# Nanobody mutations at the interface with a putative Se/S carrier protein

The target was a bacterial putative Se/S carrier protein-like domain-containing protein.

Target sequence: MTGKPDYLIALFNSVSHVIRAERILNGQGIPHKIVPVPKHISSDCGVCIRFLPEYRDQIIQKLEGKTEIIEIREL

Starting nanobody, numbered sequentially along the chain: DVQLVESGGGLVNPGGSLRLSCAASGRTSRIYAMGWFRQAPGKEREFVVAIRGRGNTNDAVSLEGRFTISRDNAKNTVYLQINSLRPEDTAVYYCASTRIYRRGGLYNAEYYQYWGQGTLVTVSS

A model of the two together, with the target as the first chain:
């Protein structure tokens, strides 16, 4: 129970982009969670997708051309 | 927490070639991209070439075909090969890296978080 995992978040332009991304990632079996955007990050969309760093490149690849990721950064 | 160490700059004749190296150290496991920019006297820093790492595959984008980039993931090192050097290639060449993915970000110096000290390439006239 010690140590917080180093999560990443993917930011999107809108909630509908997030929902589209979530559906794609579920279909690929890629672990993720929709969470509120942290207060210190300026975003037009109040939610983002959180995931473990090991899935970063797979997520970028699977969403490419389907739903636009604005930015991926550390939580 | 990422350090970049450049090498390989120097004086070359027109038509010659140089190979620049950039070794990354520190928290390198999350580097999304590494690239090269250059700045000639009196000019703004400009994009030269970059490479994205995605598992075992690399995607490279370059200013023009005379510039090629390769990556040795085991050494966390990228190489810039500059062929057919011209006097207008004279510049300080900077290695840069970023952990941030952003669409269209490879070309934009603003998205690179870590920068090397620069290495001077001089092409004699």

All structures were computer models, and all effects on binding were predicted from them rather than measured.

## CDR1, CDR3 and their neighbours

Trial 1 introduced R30H, I31R and Y101R into the starting design, the initial reference. Binder Arg30 had formed a salt bridge with target Asp6, rested on Pro53 and made a backbone hydrogen bond to Arg56, which binder Ile31 grazed. Binder Tyr101 had packed against target Ile60, Ile69 and Ile72, pairing backbones with Ile72. The predicted affinity trailed that of the reference, which was kept. No reliable pose emerged, but a charged arginine probably suited the nonpolar isoleucines poorly.

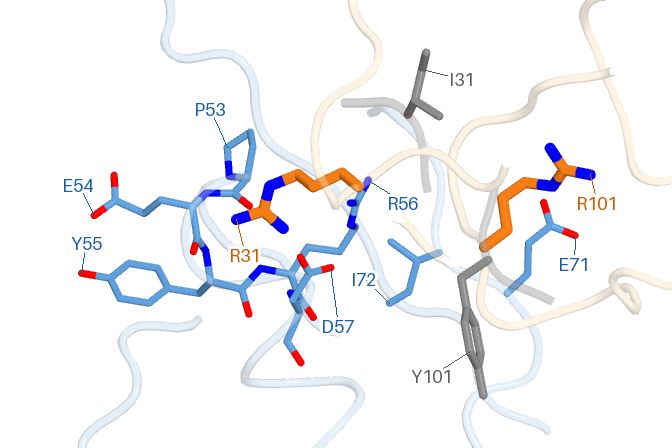
Y101R and I31R overlaid on the reference pose, with old side chains gray, new ones orange and target residues, including Arg56 and Ile72, blue. Dashes in these pictures mark polar contacts in a single prediction; the text follows the consensus of the predictions, so the two can differ.

Trial 2 combined R27Y, R30H and R102I. Binder Arg27 had no stable partner, whereas Arg30 and Arg102 paired with target Asp6 and Glu71, respectively. The variant's modelled grip was looser than before, and it was dropped. Its placement was uncertain, though removing positive charge opposite these acidic residues was a plausible cause.

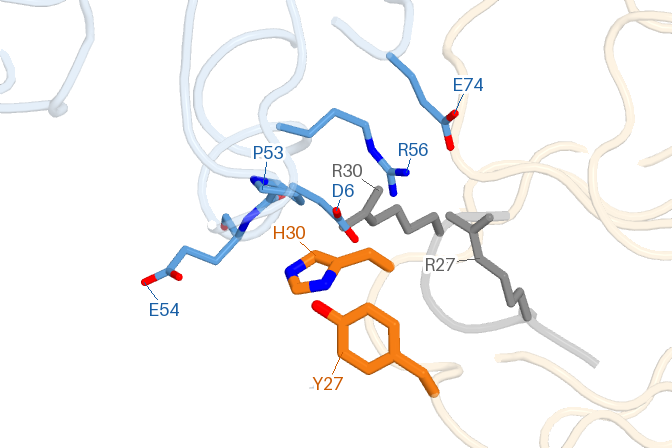
R30H and R27Y with target Asp6, Pro53, Arg56 and Glu74.

Trial 3 made G53S, R99L and L106A. Binder Gly53 had grazed target Arg56 and Asp57, binder Arg99 had grazed target Arg56 and Glu74, and binder Leu106 had no lasting contact. Predicted binding was enhanced, and this mutant became the reference. Ser53 lightly touched target Arg56, Leu99 brushed target Arg56, Ile72 and Glu74, and Ala106 remained unengaged. These marginal contacts did not explain the gain, although removing a positive charge near target Arg56 may have helped.

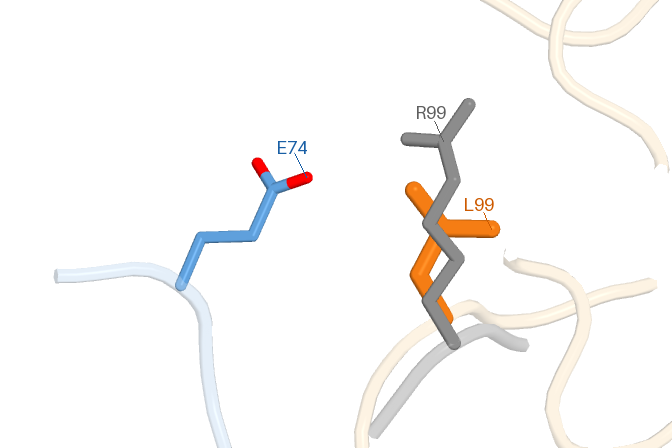
R99L with target Glu74.

Trial 4 tested R30K, Y32A and Y101R. Binder Arg30 now bridged to target Glu74 as well as Asp6. Binder Tyr32 lay on the target's helical Arg56 and Ile60, and Tyr101 on the target's isoleucines and Glu71. The mutations were predicted to destabilize the complex greatly and were discarded. The variant could not be placed with confidence, perhaps because the aromatic rings covering target Ile60 were gone.

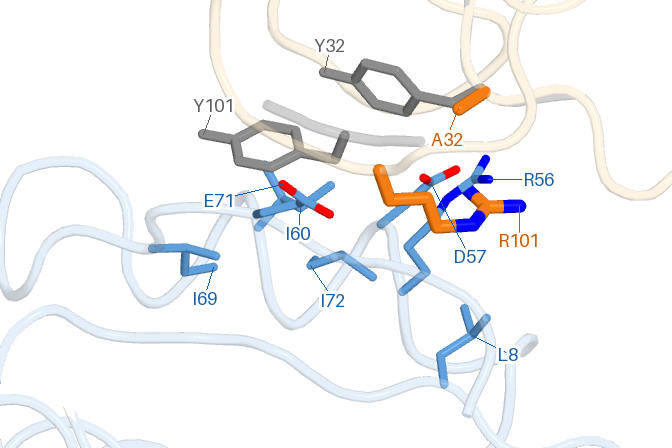
Y101R and Y32A overlaid on the reference pose, with target Arg56, Ile60, Ile69 and Ile72.

## CDR2 and the centre of CDR3

Trial 5 introduced G55R, T57I and A106G. Of the binder residues replaced, only Gly55 had reached the target, brushing its Asp57. The computed affinity roughly equalled that of the reference, which stayed in place. None of the new residues found a steady partner, although binder Arg103 gained a backbone hydrogen bond with target Ile70. These positions probably tolerated change because they lay at or beyond the interface rim.

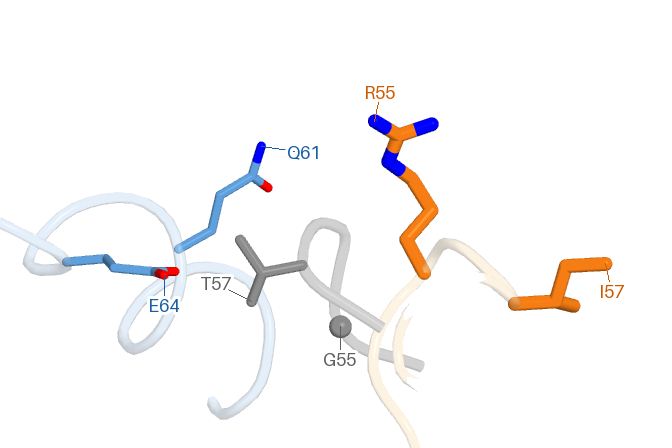
G55R and T57I with target Gln61 and Glu64.

Trial 6 altered CDR3 with Y101T, R102M and R103K. Tyr101 had covered the target's isoleucine patch, while Arg102 and Arg103 formed salt bridges with target Glu71 and Glu68. The predicted grip was far looser than before, and the reference was retained. No dependable pose was obtained. Threonine was probably too short to replace the ring, and methionine could not form a salt bridge.

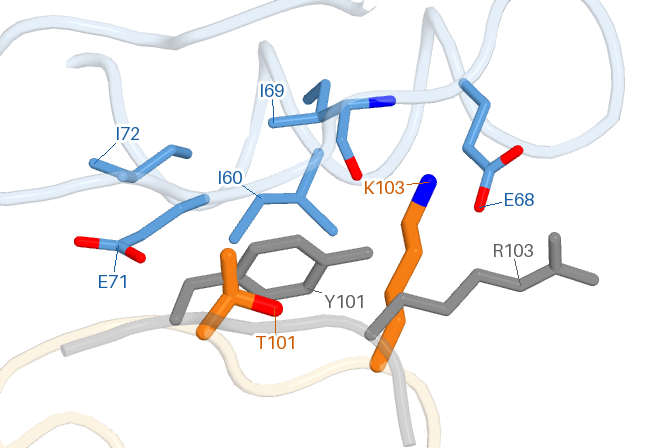
Y101T and R103K overlaid on the reference pose, with target Ile60, Glu68, Ile69 and Ile72.

Trial 7 paired S29D in CDR1 with R54G in CDR2. Ser29 had no stable contact. Arg54, which had engaged target Asp57 and Glu64 in the starting design, lay close to the target's positively charged Arg56 in the reference. Predicted binding was greatly enhanced, and the mutant became the new reference. Asp29 found no partner, Gly54 grazed target Asp57, and binder Ser53 gained a hydrogen bond to that aspartate. Relief of charge repulsion probably let CDR2 settle against the helix, although neither mutation was tested alone.

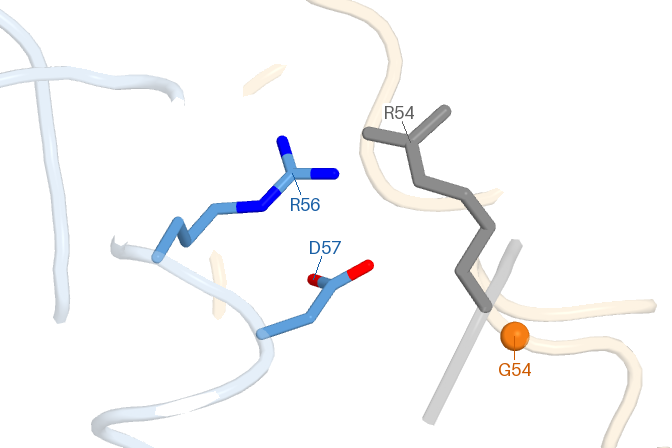
R54G with target Arg56 and Asp57.

Trial 8 made Y101F and R102H, changing the binder's ring on the isoleucine patch and its salt-bridge partner for target Glu71. The pair was predicted to destabilize the complex and was not adopted. Phe101 kept the tyrosine's packing and backbone bond, His102 rested on target Glu71 without a salt bridge, and binder Arg103 gained packing against target Ile70. The lost charge pair was the likelier cause, though the tyrosine hydroxyl may also have mattered.

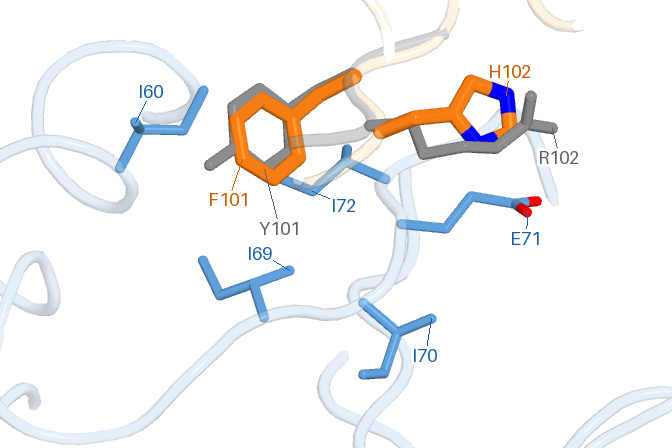
Y101F and R102H with target Ile60, Ile69, Ile70, Glu71 and Ile72.

Trial 9 combined L99P and Y101I in CDR3. Leu99 had only skimmed target Arg56, Ile72 and Glu74, whereas Tyr101 both packed against and hydrogen-bonded to the target's strand. The expected affinity fell far below that of the reference, which was kept. The binding mode was unresolved. Proline may have distorted the loop, and β-branched isoleucine, though hydrophobic, may have fitted less well than a flat ring.

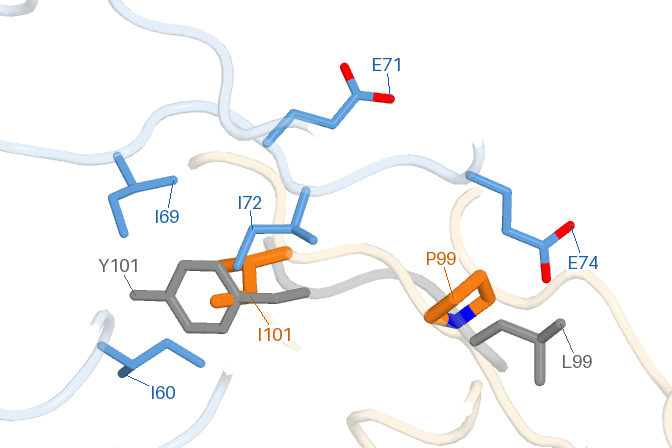
Y101I and L99P with target Ile60, Ile69, Ile72 and Glu74.

## The helical face around target Arg56

Trial 10 placed R27I, R30Q and Y32K in CDR1. In this reference Arg27 paired with target Glu74, Arg30 paired with target Asp6 and Glu74, and Tyr32 lay on target Arg56 and Ile60. The variant's modelled grip was much looser, and it was set aside. Its contacts could not be assigned. It probably suffered from losing the CDR1 salt bridges and from bringing a lysine near target Arg56.

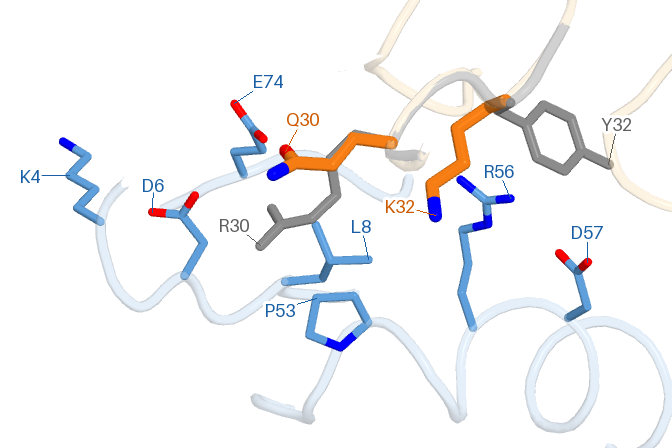
R30Q and Y32K overlaid on the reference pose, with target Asp6, Pro53, Arg56 and Glu74.

Trial 11 tested S53R and G54S in CDR2. Ser53 had hydrogen-bonded to target Arg56 and Asp57, and Gly54 had lightly touched the latter. Predicted binding was sharply diminished, so the reference stood. Binder Arg53 packed against target Asp57 and formed a salt bridge with it, but also approached target Arg56. Binder Ser54 made no steady contact. The new bridge apparently could not offset the repulsion and lost hydrogen bonds, consistent with trial 7.

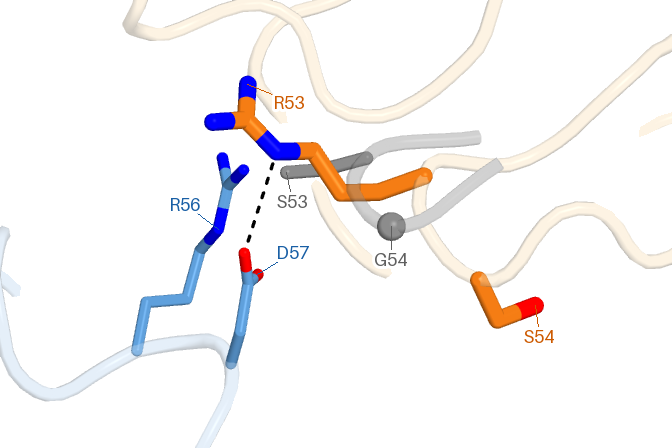
S53R and G54S with target Arg56 and Asp57.

Trial 12 joined S53L to Y101R, replacing the binder serine bonded to target Arg56 and Asp57 and the tyrosine on the isoleucine patch. The combination was computed to destabilize the complex severely and was rejected. No trustworthy pose resulted. Either site may have been mismatched, since leucine's side chain cannot hydrogen-bond and arginine's charge is costly to bury.

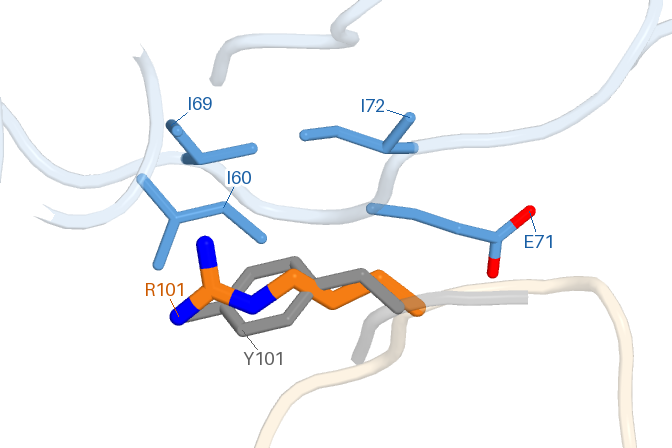
Y101R overlaid on the reference pose, with target Ile60, Ile69, Glu71 and Ile72.

Trial 13 introduced Y32D and I100N. Binder Tyr32 had covered target Arg56 and Ile60, and binder Ile100 had leaned on target Glu71. The predicted affinity trailed that of the reference by a wide margin, and neither mutation was kept. The geometry was uncertain. Aspartate could in principle attract target Arg56, but the smaller polar side chains probably gave up too much packing.

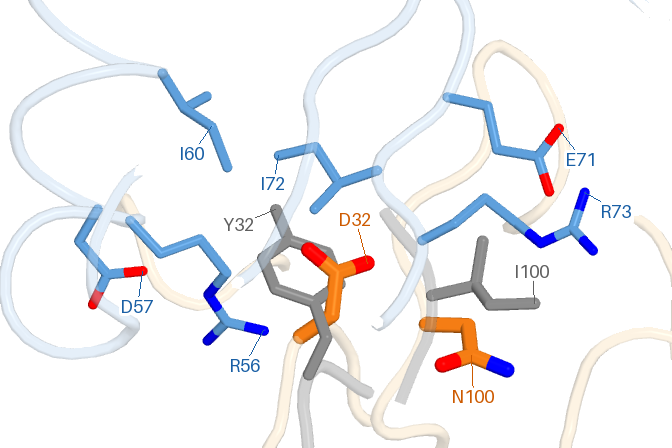
Y32D and I100N with target Arg56, Ile60, Glu71 and Arg73.

## The target strand and adjoining isoleucines

Trial 14 made R27H, R30K and L99Y. Binder Arg27 and Arg30 had shared target Glu74, with Arg30 also bridging to target Asp6, while Leu99 made only glancing contacts. The predicted grip was far looser than before, and the reference was unchanged. His27 disengaged, and Lys30 kept its contacts with target Pro53, Arg56 and Glu74 but lost Asp6. Binder Tyr99 packed against target Glu74, while Tyr101 lost its packing on target Glu71. A thinner salt-bridge network, crowding by the new ring, or both may have been responsible.

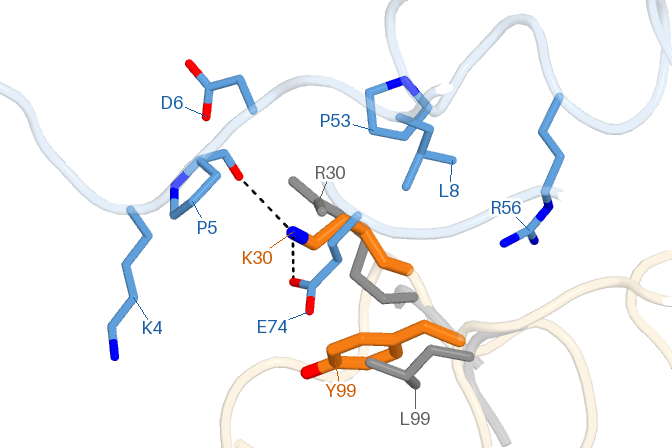
R30K and L99Y with target Asp6, Pro53, Arg56 and Glu74.

Trial 15 paired L99Y with Y101R in CDR3, where Leu99 had skimmed target Arg56, Ile72 and Glu74 and Tyr101 had occupied the isoleucine patch. Modelled binding was greatly diminished, and the mutant was discarded. It had no well-defined pose. As in the other Y101R variants, charge on a nonpolar surface was a likely cause, though Tyr99 could have contributed.

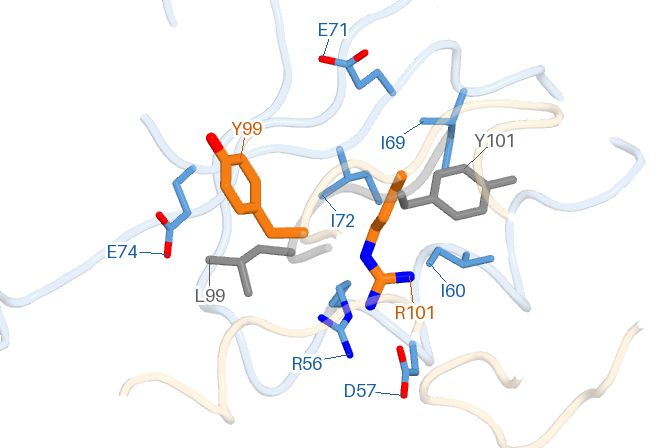
Y101R and L99Y overlaid on the reference pose, with target Ile60, Ile69, Ile72 and Glu74.

Trial 16 combined S53N and Y101K. Binder Ser53 had bonded to target Arg56 and Asp57, and Tyr101 had rested on the target's isoleucines and Glu71. The mutations were predicted to destabilize the complex strongly and were not carried forward. New contacts could not be established. Lysine presumably shared arginine's mismatch with the patch, and the effect of asparagine could not be separated.

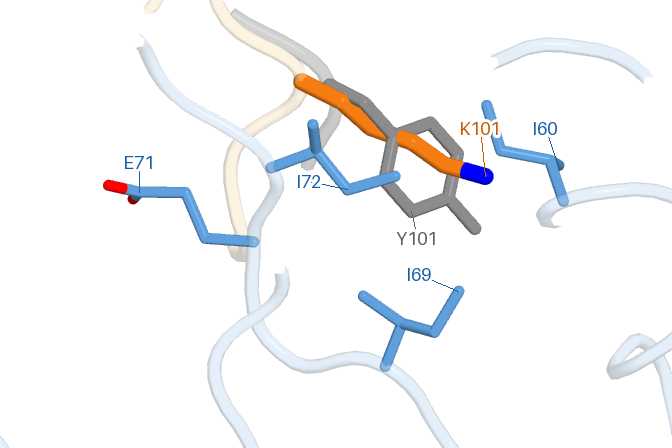
Y101K overlaid on the reference pose, with target Ile60, Ile69, Glu71 and Ile72.

Trial 17 tested Y32D and Y101F, changing the binder tyrosines that both touched target Ile60. The computed affinity lay far below that of the reference, which was retained. The variant could not be positioned reliably. Because Phe101 had preserved its packing in trial 8, loss of the Tyr32 ring was the more plausible cause, though it was not isolated.

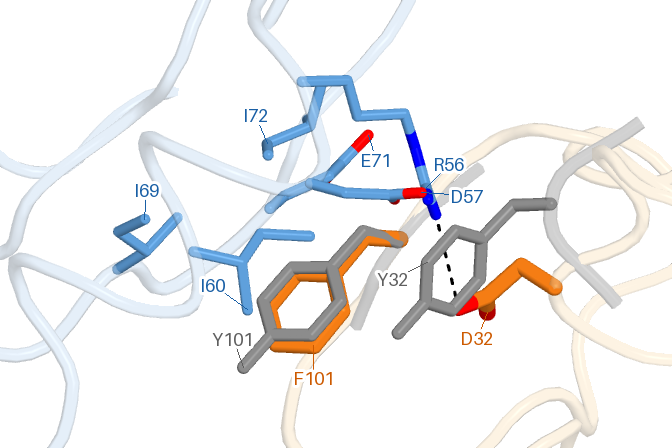
Y101F and Y32D with target Arg56, Ile60, Ile69 and Ile72.

Trial 18 placed I100N, Y101F and R103F in CDR3. Ile100 had packed against target Glu71, Tyr101 had covered the isoleucines, and Arg103 had paired with target Glu68. The variant's expected grip was much looser, and it was dropped. Asn100 touched target Arg73 instead, and Phe101 kept the tyrosine's contacts. Phe103 lay against target Glu68 and Ile70, with a backbone hydrogen bond to the latter. These additions apparently did not compensate for the lost salt bridge and Ile100 packing.

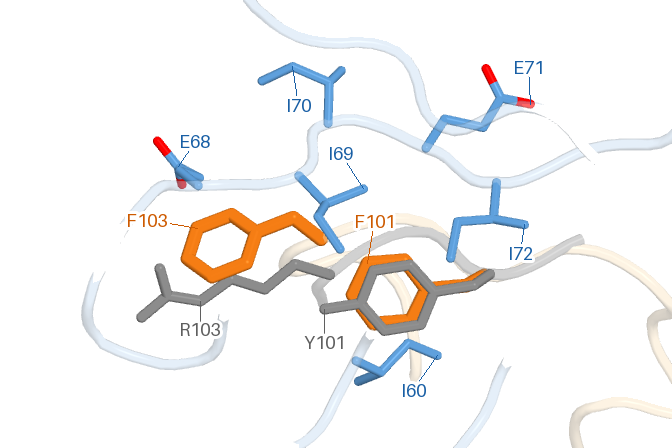
Y101F and R103F with target Ile60, Glu68, Ile69, Ile70 and Ile72.

## The interface as a whole

The best design was the reference established in trial 7, carrying S29D, G53S, R54G, R99L and L106A. It was predicted to bind far better than the starting nanobody, and its interface was modelled with confidence.

Final sequence: DVQLVESGGGLVNPGGSLRLSCAASGRTDRIYAMGWFRQAPGKEREFVVAIRSGGNTNDAVSLEGRFTISRDNAKNTVYLQINSLRPEDTAVYYCASTLIYRRGGAYNAEYYQYWGQGTLVTVSS

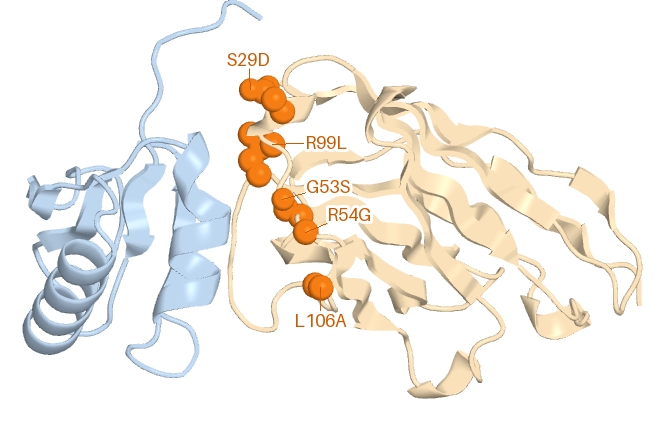
The final complex, with the target pale blue, the binder pale orange and side chains that differ from the start as orange spheres.

The predictions favored an aromatic core, with binder Tyr32 on target Arg56 and Ile60, and binder Tyr101 on target Ile60, Ile69, Glu71 and Ile72. Tyr101 also paired its backbone with the target strand, and hydrophobic Ile100 packed alongside it. Around this core they favored arginines facing the target's acidic residues: Arg27 toward Glu74, Arg30 toward Asp6 and Glu74, Arg102 toward Glu71 and Arg103 toward Glu68. In CDR2 they favored small, uncharged residues, namely a hydrogen-bonding Ser53 and a Gly54 beside target Arg56 and Asp57.

The changes to avoid, on these predictions, were positive side chains close to target Arg56, charged or nonaromatic residues at binder positions 32 and 101, and replacement of those salt-bridging arginines, even by lysine. Because every trial combined mutations, these preferences for single positions remained inferences.